Interviewer: The target is a response regulator transcription factor, possibly just one domain of it: MSNEFQELVGRLSEREQEVLGHLAHGDTYAAIARRMNVSPHTVDTYLRRIRGKTGARSRMHLLLLALSADGPRVTTGDSGASPVEPLRPPGTADPCGCHPG

The starting minibinder is: PFTADEKIEKILKMGAKITKEVIAAIKTGTNPEPAIEEMIDGSELGIKFLSQLIAENPNVDPKLVKKFKKFKKDRTKKAKVLKKKLKKLKNQ

Computed backbone of the complex, before any changes:
Amino acid sequence: MSNEFQELVGRLSEREQEVLGHLAHGDTYAAIARRMNVSPHTVDTYLRRIRGKTGARSRMHLLLLALSADGPRVTTGDSGASPVEPLRPPGTADPCGCHPG
Amino acid sequence: PFTADEKIEKILKMGAKITKEVIAAIKTGTNPEPAIEEMIDGSELGIKFLSQLIAENPNVDPKLVKKFKKFKKDRTKKAKVLKKKLKKLKNQ
């Protein structure tokens, strides 16, 4: 059971996982916004994305996801059997991380 | 990181909060369907998660195990009643 929750959490962005961590601590949405230095509307956006990616339909479901994510979760032994990163062309100097939609 | 005891306490507290909200929604007549759906979904998942957590952590405070057993029994009874009410509301 908790393996399914851990896998779903693995699909979330780092910011979305951070929101879940704050929910597990009992923070209000306003407190989460302050801790993450974002607007309350941005927290609402993160929560909508979490629900869409995980299928969570209840606050209990969000809490369970958050509590399953506590501790080191990204270790070897997942379903990904590829230990090597994709090839990159030499000479790409920019740290890549921006992809519009 | 949370201890097993802390996780159980947080889950039971959330369950109690949701139950209070369902009762309030039914009493005020303010569209209770979403609250009922949230309670049913959350109860099923919460019971599964707590059962596994307690099985994996035998040193959990026995008072919390007792609270879990009461939560499970209460949720099973309430889920039956609320599922019938939800069907009636949706079939109008």
């Amino acid at each position: 059971m908790s393996n399914e929750f851990q896998e779903l959490v693995g699909r979330l962005s780092e910011r979305e996982q951070e929101v879940l961590g704050h929910l597990a601590h009992g923070d209000t949405y306003a407190a989460i916004a302050r801790r993450m230095n974002v607007s309350p509307h941005t927290v609402d956006t993160y929560l909508r994305r979490i629900r869409g990616k995980t299928g969570a339909r209840s606050r209990m479901h969000l809490l369970l996801l958050a509590l399953s994510a506590d501790g080191p979760r990204v270790t070897t032994g997942d379903s990904g059997a590829s230990p090597v990163e994709p090839l990159r062309p030499p000479g790409t100097a920019d740290p890549c991380g921006c992809h519009p939609g | 990181p949370f201890t097993a005891d802390e996780k159980i306490e947080k889950i039971l507290k959330m369950g109690a909060k949701i139950t209070k909200e369902v009762i309030a929604a039914i009493k005020t007549g303010t569209n209770p369907e979403p609250a009922i759906e949230e309670m049913i979904d959350g109860s099923e998942l919460g019971i599964k998660f707590l059962s596994q957590l307690i099985a994996e952590n035998p040193n959990v405070d026995p008072k919390l195990v007792k609270k879990f057993k009461k939560f499970k029994k209460d949720r099973t009874k309430k889920a039956k009643v609320l599922k019938k009410k939800l069907k009636k509301l949706k079939n109008q």

Designer: Every structure and binding effect here is computed, not measured.

Interviewer: Does E to F at position 21 of the binder weaken or strengthen the predicted association?

Designer: It does neither, so the parent stays. E21 forms a salt bridge with target R59, which phenylalanine only grazes. That bridge appears dispensable.

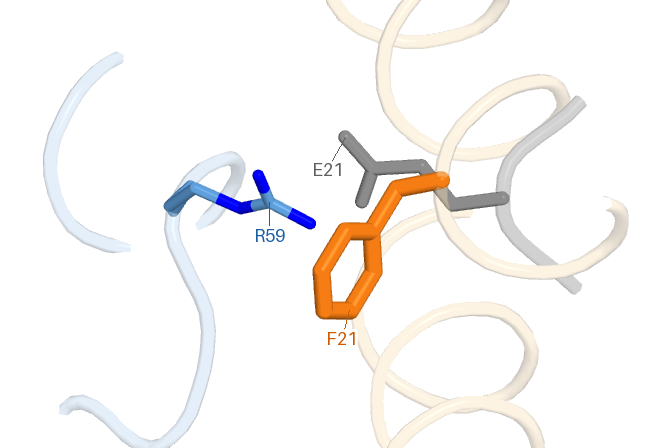
E to F at position 21 beside target R59, with the old side chain gray, the new one orange and target residues blue. Here and below, any dashes link polar atoms that lie close in one sampled model; the text goes by what most predictions agree on, which may be fewer bonds.

Interviewer: Take G to F at position 46 with F to M at position 49. Which is predicted to bind more tightly, variant or parent?

Designer: The parent, by far. Its G46 lies just within reach of target L64, and F49 rests against target F5 and L64. The variant has no reliable placement on the target, so I cannot separate added bulk at 46 from the lost ring at 49.

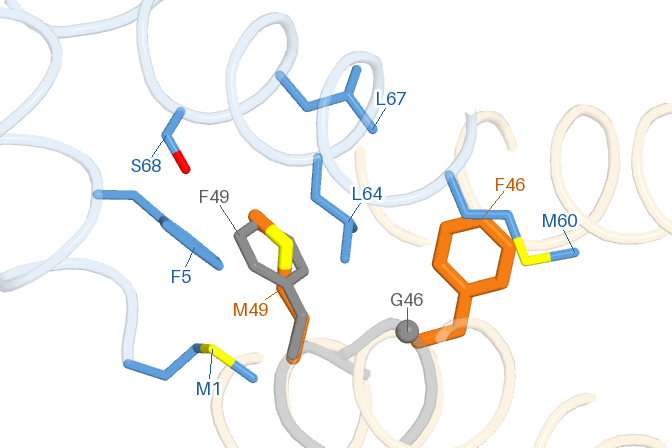
G to F at position 46 and F to M at position 49, with target F5, M60 and L64.

Interviewer: What do you expect from K to A at position 10?

Designer: Likely weaker binding. K10 hydrogen bonds to the backbone of target A24, whereas alanine merely brushes target L63 and L67. Binder Q52 also loses its bond to the target's M1 backbone. The lysine's reach and donor group probably matter.

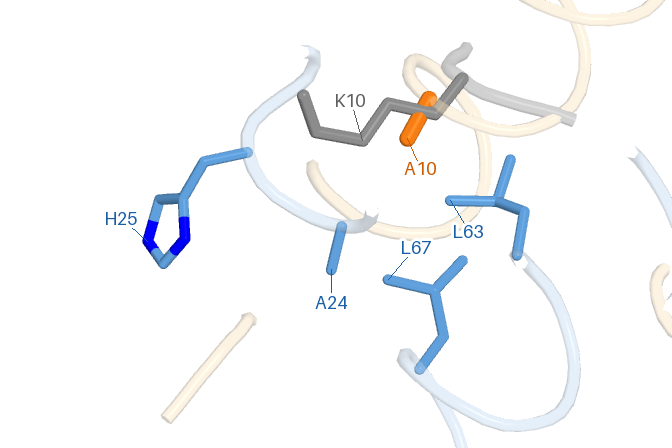
K to A at position 10, with target A24, H25, L63 and L67.

Interviewer: Does P to S at position 1 weaken or strengthen the association?

Designer: It strengthens it in the prediction, and this variant becomes the parent. Either residue, in the binder's opening loop, makes only glancing contact with target D70, and binder Q52 loses its bond to the target's M1 backbone. The contacts don't explain the gain.

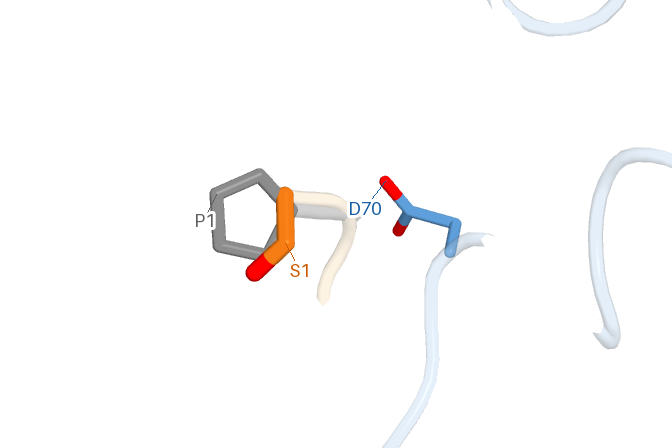
P to S at position 1, with target D70.

Interviewer: With E to I at position 33, does the variant or the new parent bind more tightly?

Designer: Neither; they look equivalent in the prediction, and the parent stays. This position in the binder's second helix has no lasting target contact with either side chain.

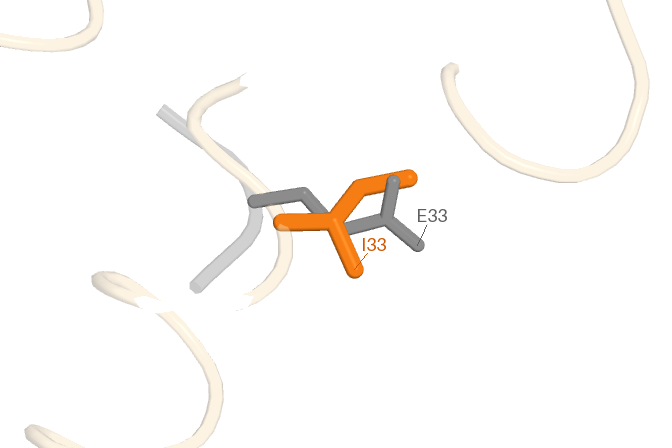
E to I at position 33, with no target residue close enough to draw.

Interviewer: What is the expected outcome of F to W at position 49 with Q to E at position 52?

Designer: Likely improved binding, and both mutations carry forward. W49 keeps phenylalanine's contacts with target M1, F5, L64 and S68, reaches L67 too, and hydrogen bonds to S68. Tryptophan offers a broader ring and an NH donor, suiting a hydrophobic patch with a polar edge. Position 52 only skims target M1 and S2 before and after. The contacts point to W49, though no variant isolates it.

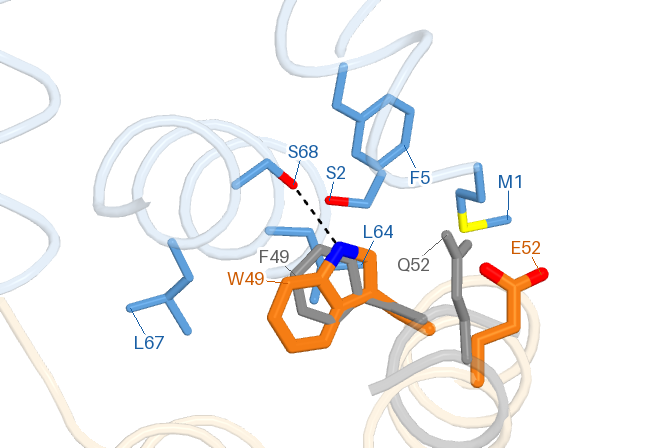
F to W at position 49 and Q to E at position 52, with target M1, S2, F5, L64, L67 and S68.

Interviewer: Next come I to L at position 18, M to Y at position 39, K to L at position 48 and S to A at position 51. Do they weaken or strengthen the association?

Designer: Together they strengthen the predicted association, and all four enter the parent. Position 18 still grazes target R59 and M60, while 39 and 51 have no steady target contact. L48 lies against target M1 as lysine does, perhaps a better hydrophobic match. Binder D41 gains contact with target S58, and binder E52 bonds to the target's S2 backbone. No single mutation can take the credit.

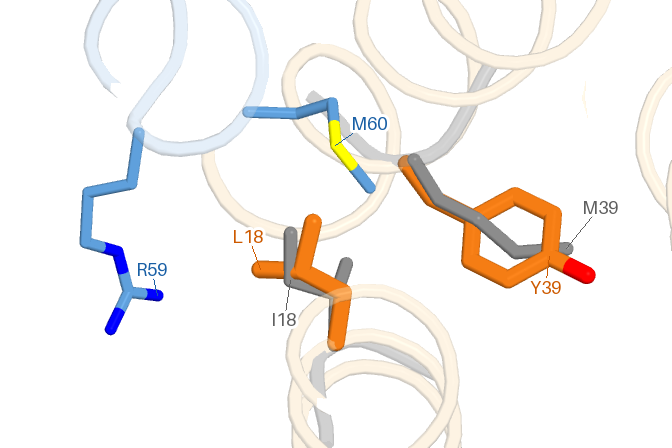
I to L at position 18 and M to Y at position 39, with target R59 and M60.

Interviewer: Compare L to R at position 45 with the parent. Which binds more tightly?

Designer: The parent, by a wide predicted margin. L45 sits against target H61. Arginine keeps that contact and adds a hydrogen bond to it, but binder E52 loses its bonds to the backbone of target M1 and S2. I infer that one new bond cannot pay for a long, charged side chain here.

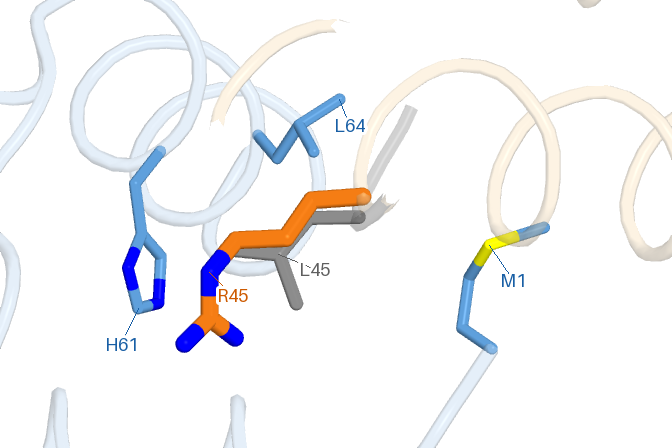
L to R at position 45, with target M1, H61 and L64.

Interviewer: What do you expect from F to Y at position 2, I to Y at position 11, G to H at position 42 and E to M at position 52?

Designer: Likely much weaker binding. In the parent, F2 nestles against target A24, H25, L67 and D70, and I11 against target M60, L64 and L67. G42 skims target S58 and M60, and E52 bonds to the target's first two residues. The variant has no dependable pose. Crowding at 11 or 42 is plausible but unproven.

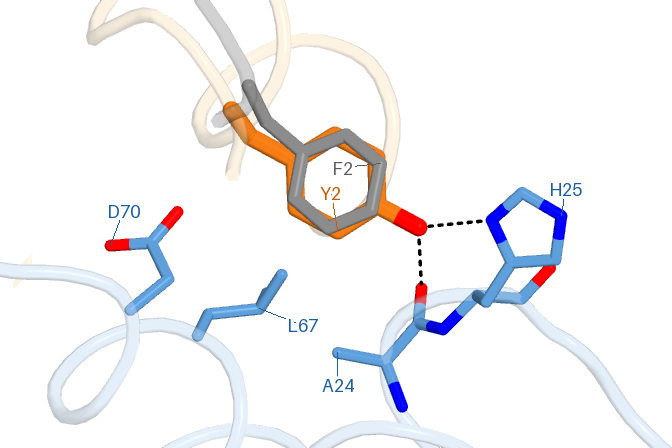
F to Y at position 2, with target A24, H25, L67 and D70.

Interviewer: Take F to K at position 2, E to Q at position 38, G to L at position 42 and L to H at position 45. Is the association weakened or strengthened?

Designer: Greatly weakened, in the prediction. The variant gives up F2's ring, the charge behind E38's salt bridge to target R59, and the leucine against target H61, while adding bulk at 42. Its placement is too uncertain to say which matters most.

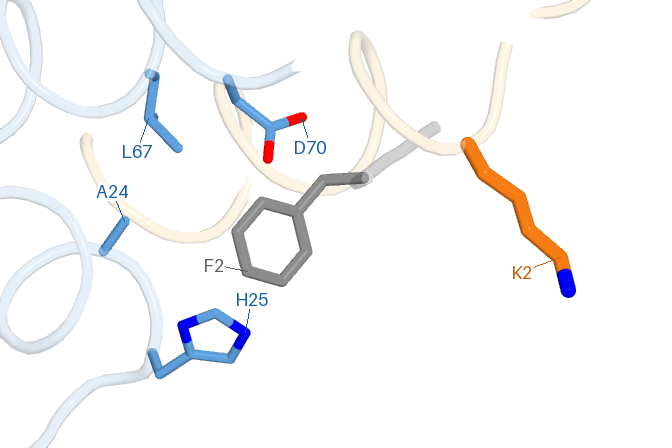
F to K at position 2, overlaid on the parent's pose, with target A24, H25, L67 and D70.

Interviewer: Now G to D at position 15, L to M at position 18, E to P at position 38 and E to S at position 52. Which binds more tightly, variant or parent?

Designer: The parent is predicted to. Proline at 38 loses the salt bridge and backbone hydrogen bond to target R59, S52 has no steady contact, and binder D41 lets go of target S58. Position 15 still only grazes target M60. M18 gains contact with target R59 and M60, and binder E37 pairs with target R57, but these gains apparently don't cover the losses.

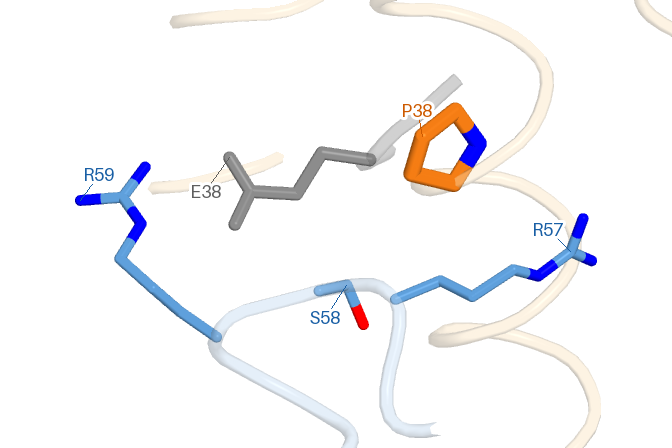
E to P at position 38, with target R57, S58 and R59.

Interviewer: What is the expected outcome of M to L at position 14?

Designer: Likely comparable binding, so M14 stays. Both residues lie against target R59, M60 and L63, and binder L18 gains contact with M60. Either medium-sized hydrophobic side chain seems to serve.

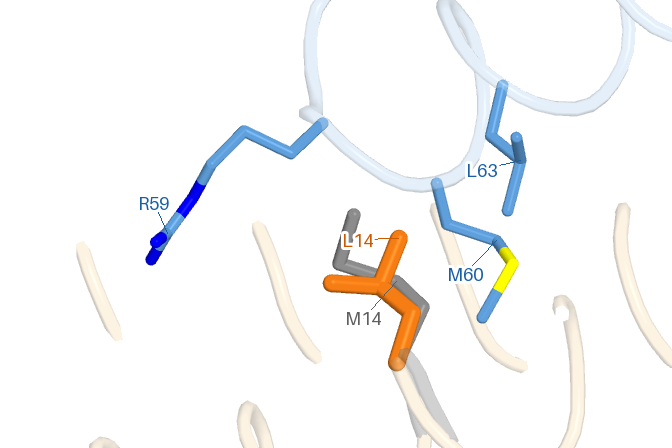
M to L at position 14, with target R59, M60 and L63.

Interviewer: Does L to Y at position 18 with E to K at position 21 weaken or strengthen the association?

Designer: It weakens the predicted association. Y18 reaches further than leucine, touching target R59 and bonding to its backbone, but binder M14 loses contact with that arginine. K21 replaces a salt bridge with a positive charge near R59. Since phenylalanine at 21 is tolerated, repulsion or the tyrosine's bulk is a likelier cause than the missing bridge.

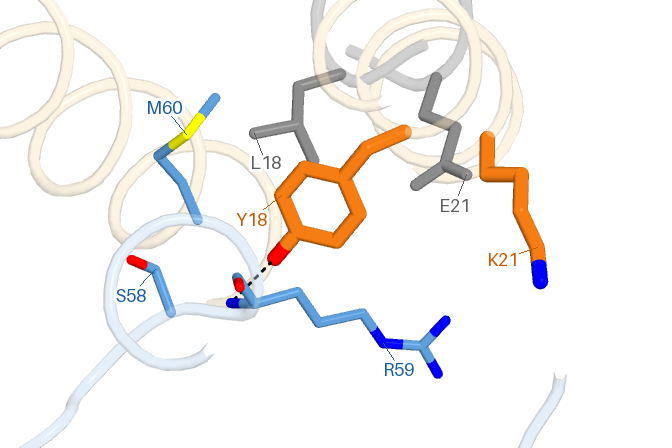
L to Y at position 18 and E to K at position 21, with target S58, R59 and M60.

Interviewer: With I to F at position 11, does the variant or the parent bind more tightly?

Designer: The parent, and the predicted gap is large. Phenylalanine keeps target M60 and L64 but trades L67 for L63. Binder K7 stops leaning on L67, and binder M14 loses target R59 and M60. The ring seems too big, disturbing its neighbours in the first helix.

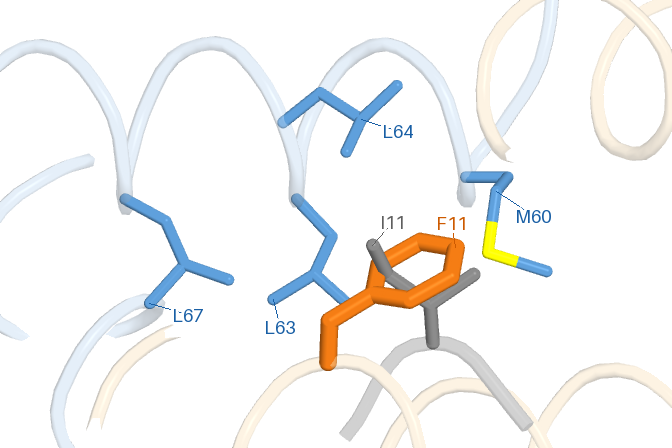
I to F at position 11, with target M60, L63, L64 and L67.

Interviewer: What do you expect from G to I at position 42?

Designer: Likely much weaker binding. Isoleucine presses against target M60, which glycine only skims, and binder L18 and W49 gain contacts. But binder E38 loses its bond to the target's R59 backbone, and binder M14 loses R59 too. Glycine probably lets the second helix sit close, which fits the other variants with bulk here.

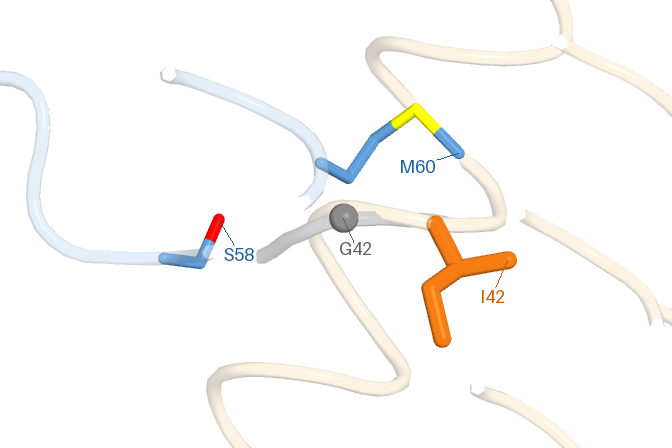
G to I at position 42, with target S58 and M60.

Interviewer: Does E to K at position 9 with K to G at position 67 weaken or strengthen the association?

Designer: Neither, by prediction, and the parent stays. These positions, in the binder's first and third helices, make no steady target contact before or after.

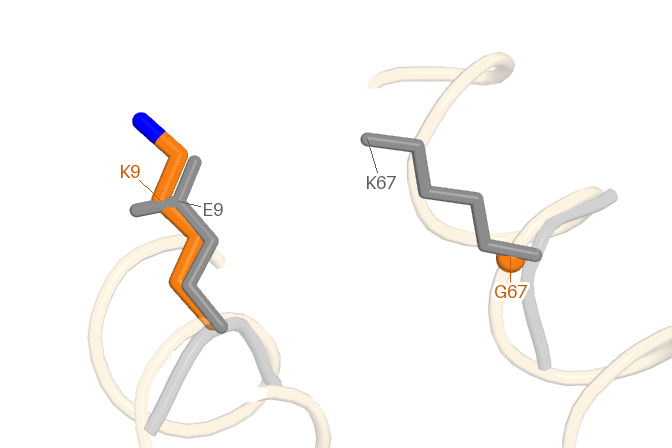
E to K at position 9 and K to G at position 67, with no target residue close enough to draw.

Interviewer: Consider G to I at position 15, E to M at position 38, G to K at position 42 and E to K at position 52. Which binds more tightly, variant or parent?

Designer: The parent is predicted to, by a long way, and the variant has no trustworthy pose. Both glycines near target M60 become bulky, E38's salt bridge is removed, and 52 reverses charge. Lysine at 42 may also be unwelcome near target R57 and R59, but these effects cannot be separated.

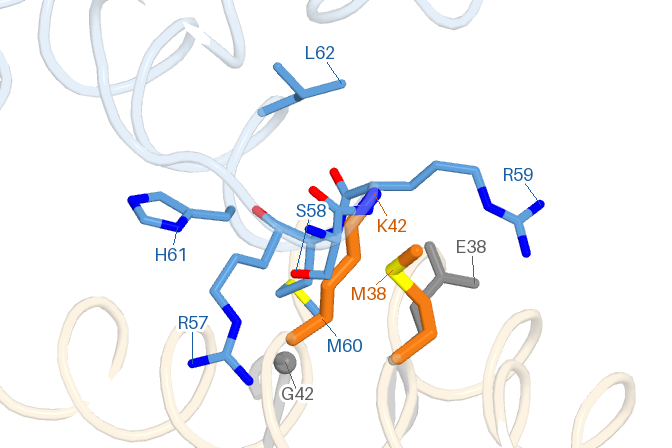
G to K at position 42 and E to M at position 38, overlaid on the parent's pose, with target R57, S58, R59, M60 and H61.

Interviewer: What is the expected outcome of E to W at position 52?

Designer: Likely impaired binding. E52 hydrogen bonds to the backbone of target M1 and S2, whereas tryptophan simply rests against S2. This end of the target seems to prefer a hydrogen bond acceptor to a large ring.

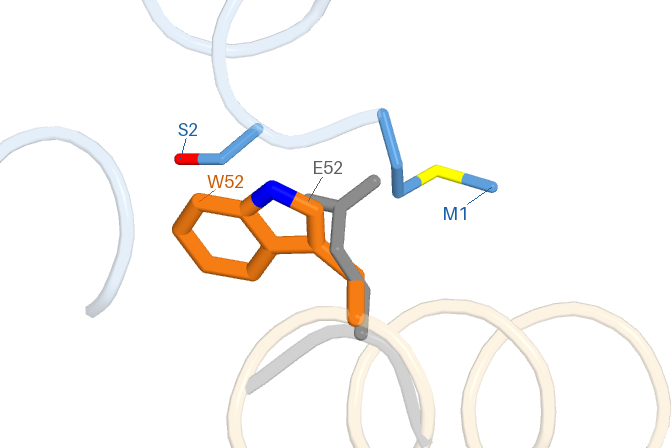
E to W at position 52, with target M1 and S2.

Interviewer: Which design is best overall, and what does this target want?

Designer: The current parent, carrying S1, L18, Y39, L48, W49, A51 and E52. It has a confidently modelled interface and is predicted to bind far better than the start: SFTADEKIEKILKMGAKLTKEVIAAIKTGTNPEPAIEEYIDGSELGILWLAELIAENPNVDPKLVKKFKKFKKDRTKKAKVLKKKLKKLKNQ

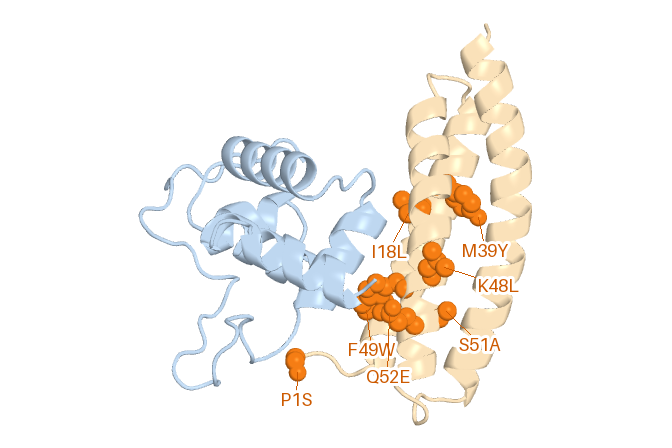
The whole final complex, with the target pale blue, the binder pale orange and side chains that differ from the start as orange spheres.

Designer: The predictions favor well-fitted hydrophobic side chains over target M60, L63, L64 and L67, with isoleucine at binder position 11 and methionine or leucine at 14. The best design also sets binder F2 against target A24 and H25, L45 against target H61, L48 against target M1, and W49 between target F5, L64 and S68.

Around these, they favor polar groups that reach the target's backbone: binder K10 to A24, E38 to R59, and E52 to M1 and S2. Binder K7 and D41 add bonds to target L67 and S58, though neither is tested by mutation.

They argue against a ring at 11, bulk at 42, arginine at 45, tryptophan at 52 and, less certainly, positive charge near target R59. A new contact seems to be of little use when it displaces those around it.